The target was a DUF4154 domain-containing protein from Chromatiaceae, possibly a single domain of it: MFDAPTRGRIGRALWLALCLTCVALPGTAGESADLTRGLKVAYLYNFTRFVEWPRQAAEVPFVIAVIGDDPLAAALRQLEREGRRVGAAPIRIVQADAVAQIGDARILFVGTAAAARLPAILEAVADRPVLLVGDSPGFVGHGVAINFFLKPDILGEGERLRFAIDPRALQGRGLKVSSRLYDVAELVR

The starting design was a 124-residue nanobody: DVQLVESGGGLVQPGGSLRLSCAYSGSSSGLFSRDWYRQAPGKERELVAGIFSLPGFPADSTNYADSVKGRFTISRDSAKNTVYLQMNSLKPEDTAVYYCNAERVTPRSLVSYWGQGTQVTVSS

Computed backbone of the complex, before any changes:
Amino acid sequence: MFDAPTRGRIGRALWLALCLTCVALPGTAGESADLTRGLKVAYLYNFTRFVEWPRQAAEVPFVIAVIGDDPLAAALRQLEREGRRVGAAPIRIVQADAVAQIGDARILFVGTAAAARLPAILEAVADRPVLLVGDSPGFVGHGVAINFFLKPDILGEGERLRFAIDPRALQGRGLKVSSRLYDVAELVR
Amino acid sequence: DVQLVESGGGLVQPGGSLRLSCAYSGSSSGLFSRDWYRQAPGKERELVAGIFSLPGFPADSTNYADSVKGRFTISRDSAKNTVYLQMNSLKPEDTAVYYCNAERVTPRSLVSYWGQGTQVTVSS
Repeated sequence: MFDAPTRGRIGRALWLALCLTCVALPGTAGESADLTRGLKVAYLYNFTRFVEWPRQAAEVPFVIAVIGDDPLAAALRQLEREGRRVGAAPIRIVQADAVAQIGDARILFVGTAAAARLPAILEAVADRPVLLVGDSPGFVGHGVAINFFLKPDILGEGERLRFAIDPRALQGRGLKVSSRLYDVAELVR
Repeated sequence: DVQLVESGGGLVQPGGSLRLSCAYSGSSSGLFSRDWYRQAPGKERELVAGIFSLPGFPADSTNYADSVKGRFTISRDSAKNTVYLQMNSLKPEDTAVYYCNAERVTPRSLVSYWGQGTQVTVSS
């Protein structure tokens, strides 16, 4: 009667109680979520420095579309307001409710609210030059090229935003990805 | 807050060289991007070169606008809190006001800091 399931259940109960306590402090949780969101904006913008899309005509916007994460879409609009560009192309942000609304998106972020729709999204954008990015557990290995996750800080109690890259999800999309990005990302096997 | 001050601009003949400096003062904690932009008369401000250090990217990762690749080099001296832009083989189309820029992630998104700019003129 000394099996691991009993210890695991007790440990999980204590963990759940700590999570409930954290939820009771919305100011702290809200500020951490805002900081993580700001990092995702910075990553999405800077991935454009390591990925080449097929060239388009001048004045065609570089579209970043978001499905299933309205707060991230709102944060990304800062890039638009500041007149930021990828090469000569002005950045435009599209908050989409469905994949039919993304147009010629160059980056498509699939948030957790849309995670169940990933198979339909993948079918709709098959072979298009779209960099698929997400932050839901299990997205890597299921067609998403880059997936954010939180990793505990070894020296502290905080968490750091990291990303994984799946080279198989990029095949057939006409994207060129710098080997330097592969060298530093957590590679999916 | 961080303050940025550019120096090293001037008048130079085509084919010449200049070295721009951007000195950072104040808090530099949490800066992830240190870039040079330029703005020619009547044109939009454009990225020229950048250094960034987001987690998961290589340290001192750099990128360049296509128009300056092979001619311009960005570098950083952390001990001096200074970023340099070495500009070689200058062309008349490089004439612009050059701005340094830094970015920090905050709970509300990104915050940009800009210098006042330094004029570079390439003319015979």

Residues are numbered sequentially along each chain, with no antibody numbering scheme. All structures and binding outcomes here are predictions, and none has been checked by experiment.

The nanobody sat on a largely helical face of the target. In CDR2, F52 lay against the target's R49 and F50, L54 against A42, Y43 and N46, and F57 in a patch formed by Y43, N46, F47, F50, F163 and L181. In CDR3, V105 covered the target's L35, G38 and L39, and L110 covered V41 and A42, while S109 and the L110 backbone hydrogen-bonded to the target's Q78. Salt bridges joined the binder's D35 to the target's R49, and the binder's E103 to the target's R84.

## Variant 1: F52R/L110Y

Both changes replaced hydrophobic contact residues: F52, against the target's R49 and F50, and L110, against its V41 and A42. F52R/L110Y left the nanobody a far weaker predicted binder than the start, which remained the current lead.

No reliable pose emerged. Arginine may have been repelled by the target's R49, or tyrosine may have been too large for the leucine's site, but the two effects could not be separated.

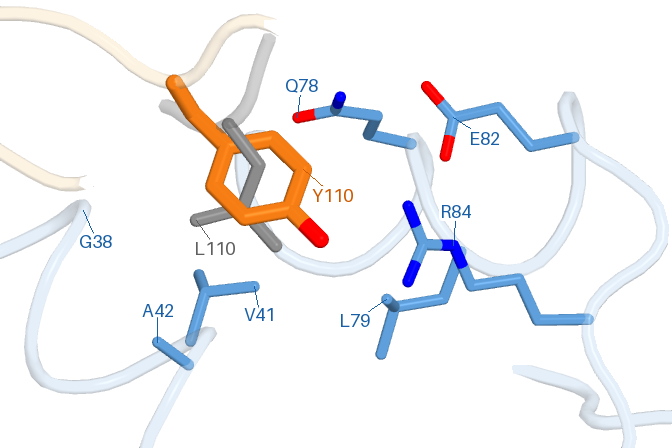
L110Y, with the variant laid onto the earlier pose, showing the old side chain in gray, the new one in orange and target residues including V41, A42 and Q78 in blue. The close-ups each come from a single predicted structure, whose polar contacts are dashed; the discussion ignores those that don't recur across predictions.

## Variant 2: V111N

V111, in CDR3, only grazed the target's Q78. V111N was flagged for a predicted loss of affinity and was dropped.

This variant also lacked a dependable pose. So slight an original contact does not explain the loss, though a polar amide may have disturbed the loop's shape.

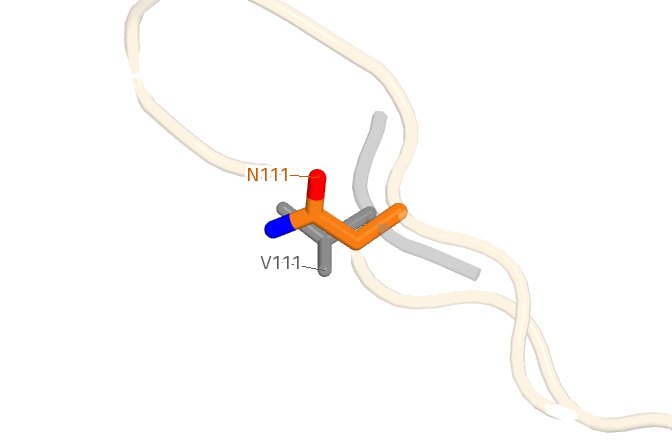
V111N, with no target residue near enough to be drawn.

## Variant 3: G30L/R108N

Neither G30 in CDR1 nor R108 in CDR3 had a consistent contact with the target. With G30L/R108N, the nanobody was expected to bind far better, and this became the current lead.

L30 packed against the target's L35, which the binder's V105 no longer touched. N108 settled against the target's D34, with backbone-to-backbone hydrogen bonding and further hydrogen bonds to D34 and R37. A neutral amide can both donate and accept, which plausibly suited this neighboring acid and base. The changes arrived together, so neither could take sole credit.

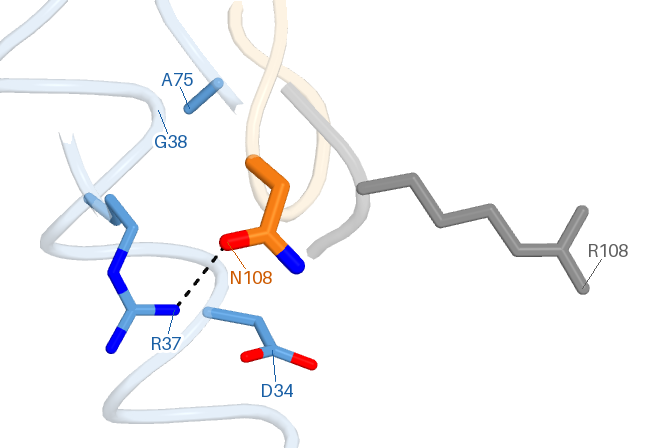
R108N beside the target's D34, R37, G38 and A75.

## Variant 4: V111A

In the current lead, V111 made no lasting contact with the target. The V111A variant was predicted to bind more strongly and took over as the lead.

Alanine did not engage the target either. Elsewhere, the binder's L54 gained the target's F50, F163 and V184, while the binder's L30 left the target's L35, F57 left Y43 and S112 lost its hydrogen bond to R84. The benefit was probably indirect: a small nonpolar residue may have let CDR3 settle in a way that valine and asparagine did not.

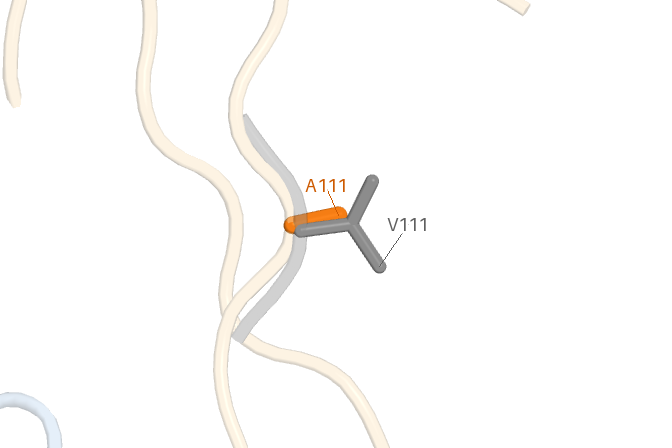
V111A, with no target residue within drawing range.

## Variant 5: L110V

L110 now reached the target's V41, A42, Y45, L79 and R84, and its backbone bonded to Q78. The predicted binding outlook for L110V was neutral, and leucine stayed.

The shorter valine kept only V41 and A42, and the binder's S109 lost its hydrogen bond to Q78. The binder's D35 and Y37, however, gained a salt bridge and a hydrogen bond, respectively, with the target's R84, which may have offset the losses.

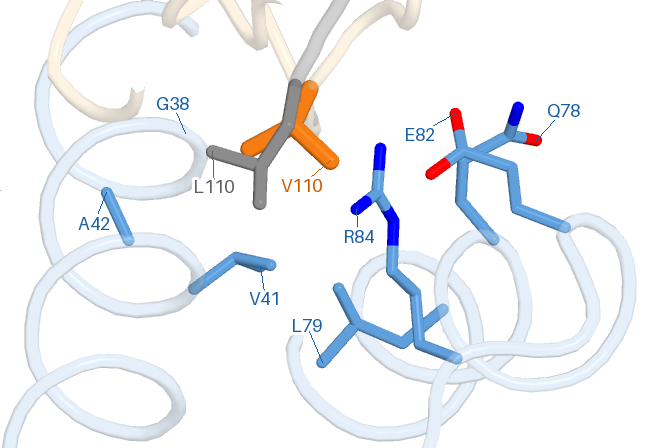
L110V among target residues including V41, A42, L79 and R84.

## Variant 6: S109Q

S109, in CDR3, packed against the target's Q78 and hydrogen-bonded to it. S109Q left the design a weaker binder in the prediction and was not kept.

Glutamine merely brushed the target's G38 and Q78, and the CDR2 packing rearranged. Its polar group sits farther from the backbone than serine's, probably too far to reproduce the bond.

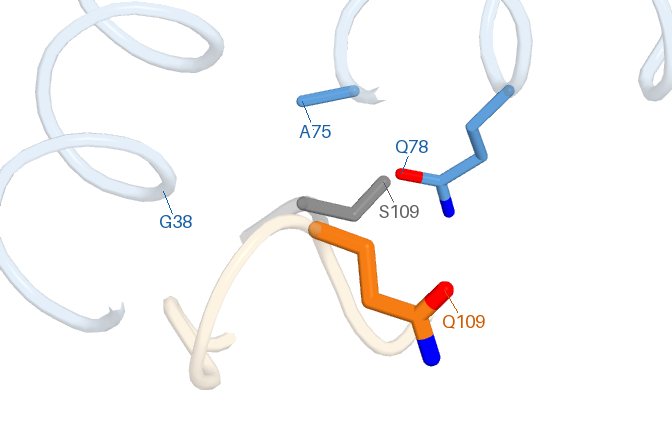
S109Q near the target's G38, A75 and Q78.

## Variant 7: S109T

This change added a methyl group to the same serine at the target's Q78. S109T drew a flag for lower computed affinity, so serine was retained.

Threonine still packed against Q78 but made no hydrogen bond, perhaps because branching turned its hydroxyl away. Both replacements had lost that bond, suggesting that its geometry mattered more than polarity alone.

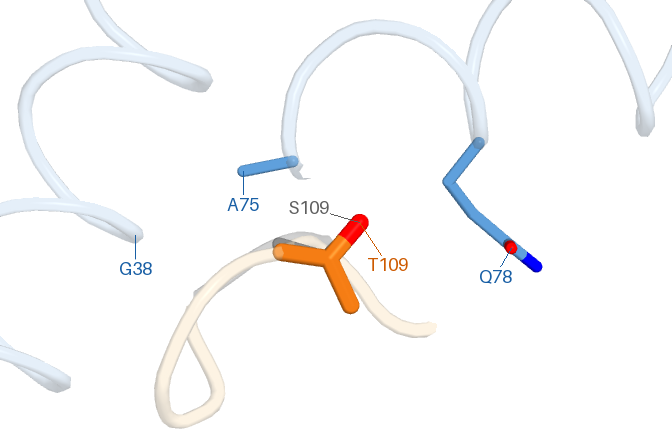
S109T with the target's G38, A75 and Q78.

## Variant 8: F52Q

The ring of F52, in CDR2, rested on the target's R49 and F50. With F52Q in place, the nanobody was predicted to bind better, and the change was carried forward.

The pose shifted. Q52 kept contact with R49 and F50 and added packing and a hydrogen bond with the target's N46. The binder's L47 reached R49, and its L54 exchanged the target's F50, F163 and V184 for A42 and N46. Glutamine probably suited this partly polar site by supplying an amide partner without the charge of the arginine tried earlier.

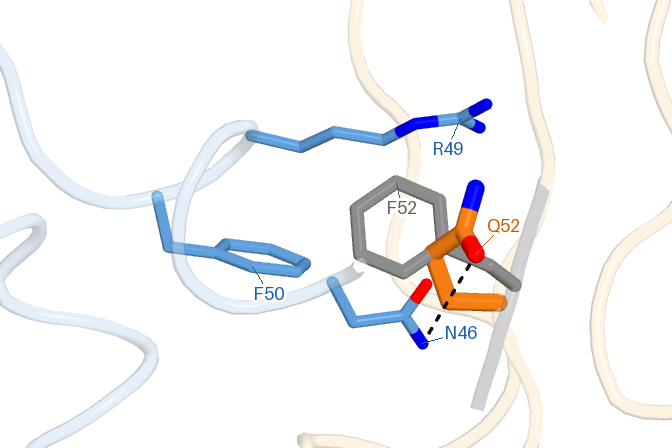
F52Q at the target's N46, R49 and F50, with the old binder laid onto the new pose.

## Variant 9: V105Y

V105, in CDR3, lay against the target's helix at G38 and L39. The V105Y variant was modelled as binding far less strongly than the current lead and was discarded.

Tyrosine kept those contacts and added the target's L35, but the binder's N108 lost its packing and hydrogen bonds with the target's D34. The binder's S109 picked up the target's A75. The large ring probably pushed the loop off D34, costing more than the added packing returned.

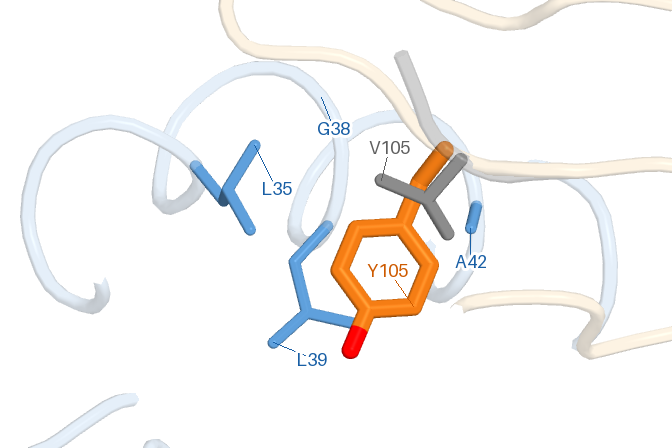
V105Y against the target's L35, G38, L39 and A42.

## Variant 10: G56Y

G56, between P55 and F57 in CDR2, made only glancing contact with the target's V184. For G56Y the computed binding outlook was negative, and glycine stayed.

Tyrosine reached the target's R160 and R162, while the binder's Q52 stopped packing against N46. The new contacts did not account for the loss. The loop may have needed backbone angles that glycine adopts more easily.

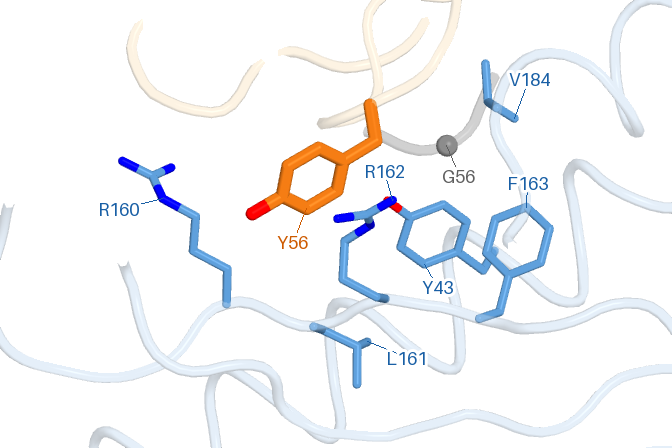
G56Y near target residues including R160, R162 and V184.

## Variant 11: G50A

G50, at the start of CDR2, scarcely met the target's R49. G50A left the nanobody about as good a predicted binder as the current lead and was not adopted.

Alanine was just as distant from R49. Nearby contacts were traded, with the binder's P58 gaining the target's F50 and L181 and the binder's L47 leaving R49. There seemed to be room for a methyl group but little for it to do.

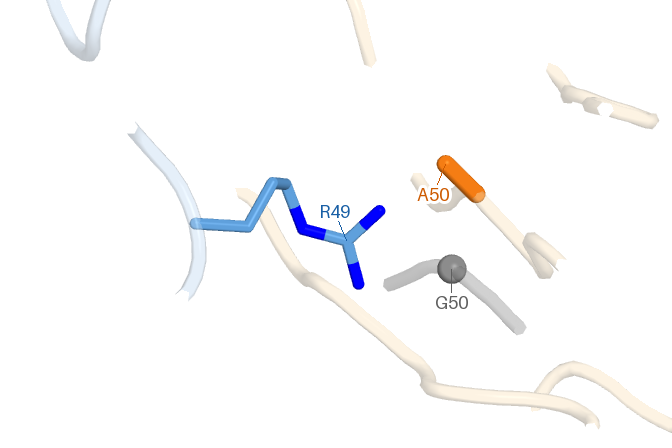
G50A beside the target's R49.

## Variant 12: Y113W

Y113, at the end of CDR3, had no regular contact with the target. The flag on Y113W was a predicted drop in affinity, and the lead was unchanged.

Tryptophan found no stable partner either. The binder's Q52 lost its packing on the target's N46, but that had also happened with the neutral G50A, so the contacts offered no clear explanation.

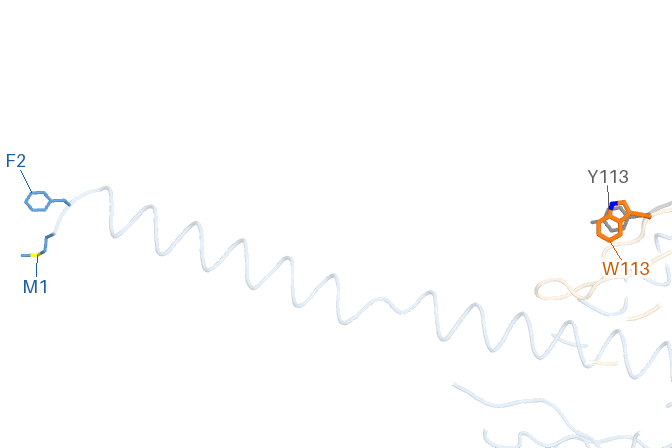
Y113W with the target's M1 and F2.

## Variant 13: N108D

N108 packed against the target's D34 and hydrogen-bonded to D34 and R37. With N108D, the nanobody was expected to bind worse, so asparagine was kept.

The pose moved, leaving aspartate only skimming the target's R37 and A75 and bringing the binder's E103 near the like-charged E82 of the target. Aspartate has asparagine's shape but lacks its side-chain donor and was probably repelled by D34. This supported a role for N108 in the earlier gain from G30L/R108N.

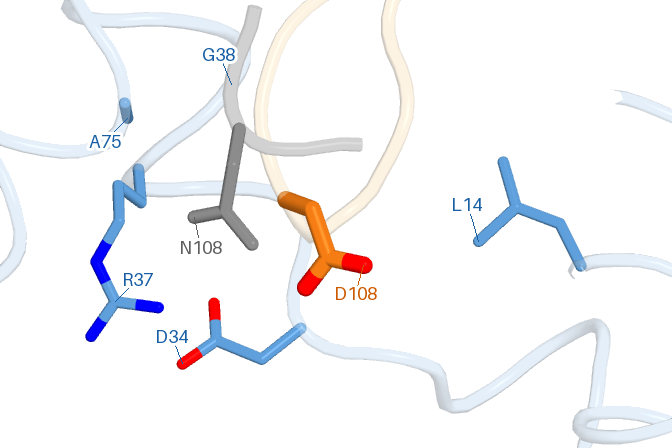
N108D near target residues including D34, R37 and A75.

## Variant 14: L54F

L54, in CDR2, lay on the target's A42, Y43 and N46. The L54F variant was predicted to bind about as strongly as the current lead, which kept its leucine.

In a shifted pose, F54 contacted the target's Y43, F50, F163 and V184. The binder's F57 gave up Y43 and reached R162 and A185, and its P58 lost V184. The larger ring apparently took over surface that its neighbors had already covered.

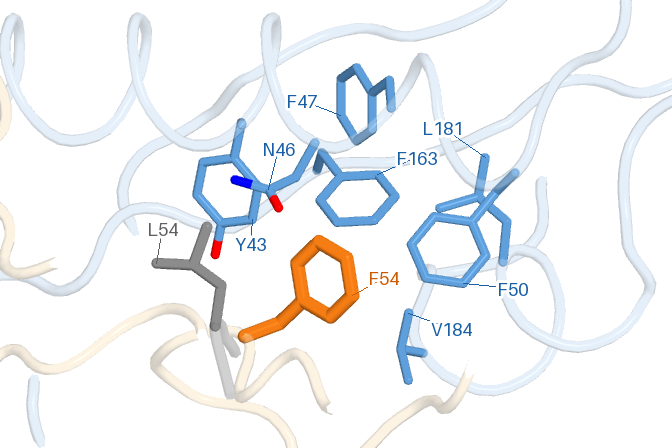
L54F among target residues including Y43, F50, F163 and V184.

## Variant 15: G56Y/T106I

G56 was at the fringe of the target's V184, and T106, in CDR3, lightly touched its D34, L35 and G38. The predicted outlook for G56Y/T106I was negative, and neither change was kept.

Y56 packed against the target's R160, while I106 stayed as peripheral as threonine had been. G56Y had been unfavorable alone and could account for the result, leaving the effect of T106I uncertain.

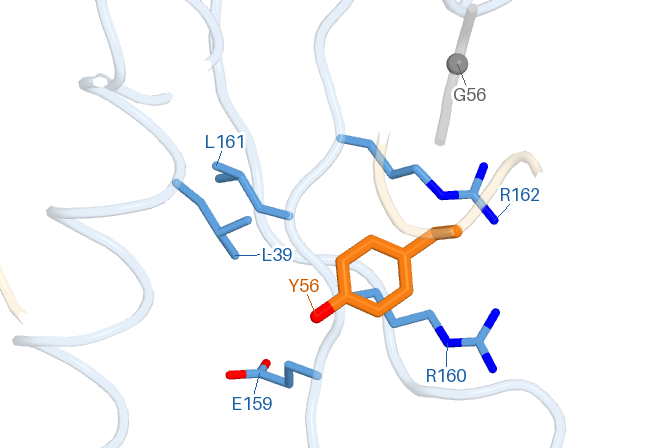
G56Y near target residues including E159, R160 and R162, with the old binder laid onto the new pose.

## The design and its target

The best design carried G30L/F52Q/R108N/V111A and was predicted, with a confidently modelled interface, to bind far better than the start: DVQLVESGGGLVQPGGSLRLSCAYSGSSSLLFSRDWYRQAPGKERELVAGIQSLPGFPADSTNYADSVKGRFTISRDSAKNTVYLQMNSLKPEDTAVYYCNAERVTPNSLASYWGQGTQVTVSS

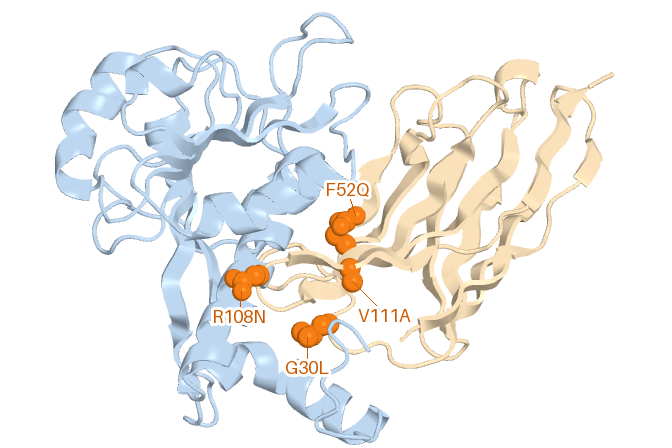
The whole final complex, with the target in pale blue, the binder in pale orange and the side chains that differ from the start as orange spheres.

The predictions favored neutral polar side chains matched to particular partners: asparagine at binder position 108 for the target's D34 and R37, serine at 109 for Q78, and glutamine at 52 for N46. Hydrophobic residues carried the packing, with compact V105 over the target's G38 and L39, leucine or valine at 110 over V41 and A42, leucine or phenylalanine at 54 by Y43, and F57 in the aromatic patch. The binder's acidic D35, E44 and E103 paired with the target's R49, R85 and R84, respectively, though none was varied. Away from direct contact, alanine was preferred at 111.

The predictions disfavored an acid facing the target's D34, a longer or branched residue at binder position 109, asparagine at 111, tyrosine at 56, tryptophan at 113 and, most sharply among single changes, tyrosine at 105. Added bulk that reached more of the target was no reliable gain, especially when it displaced existing hydrogen bonds.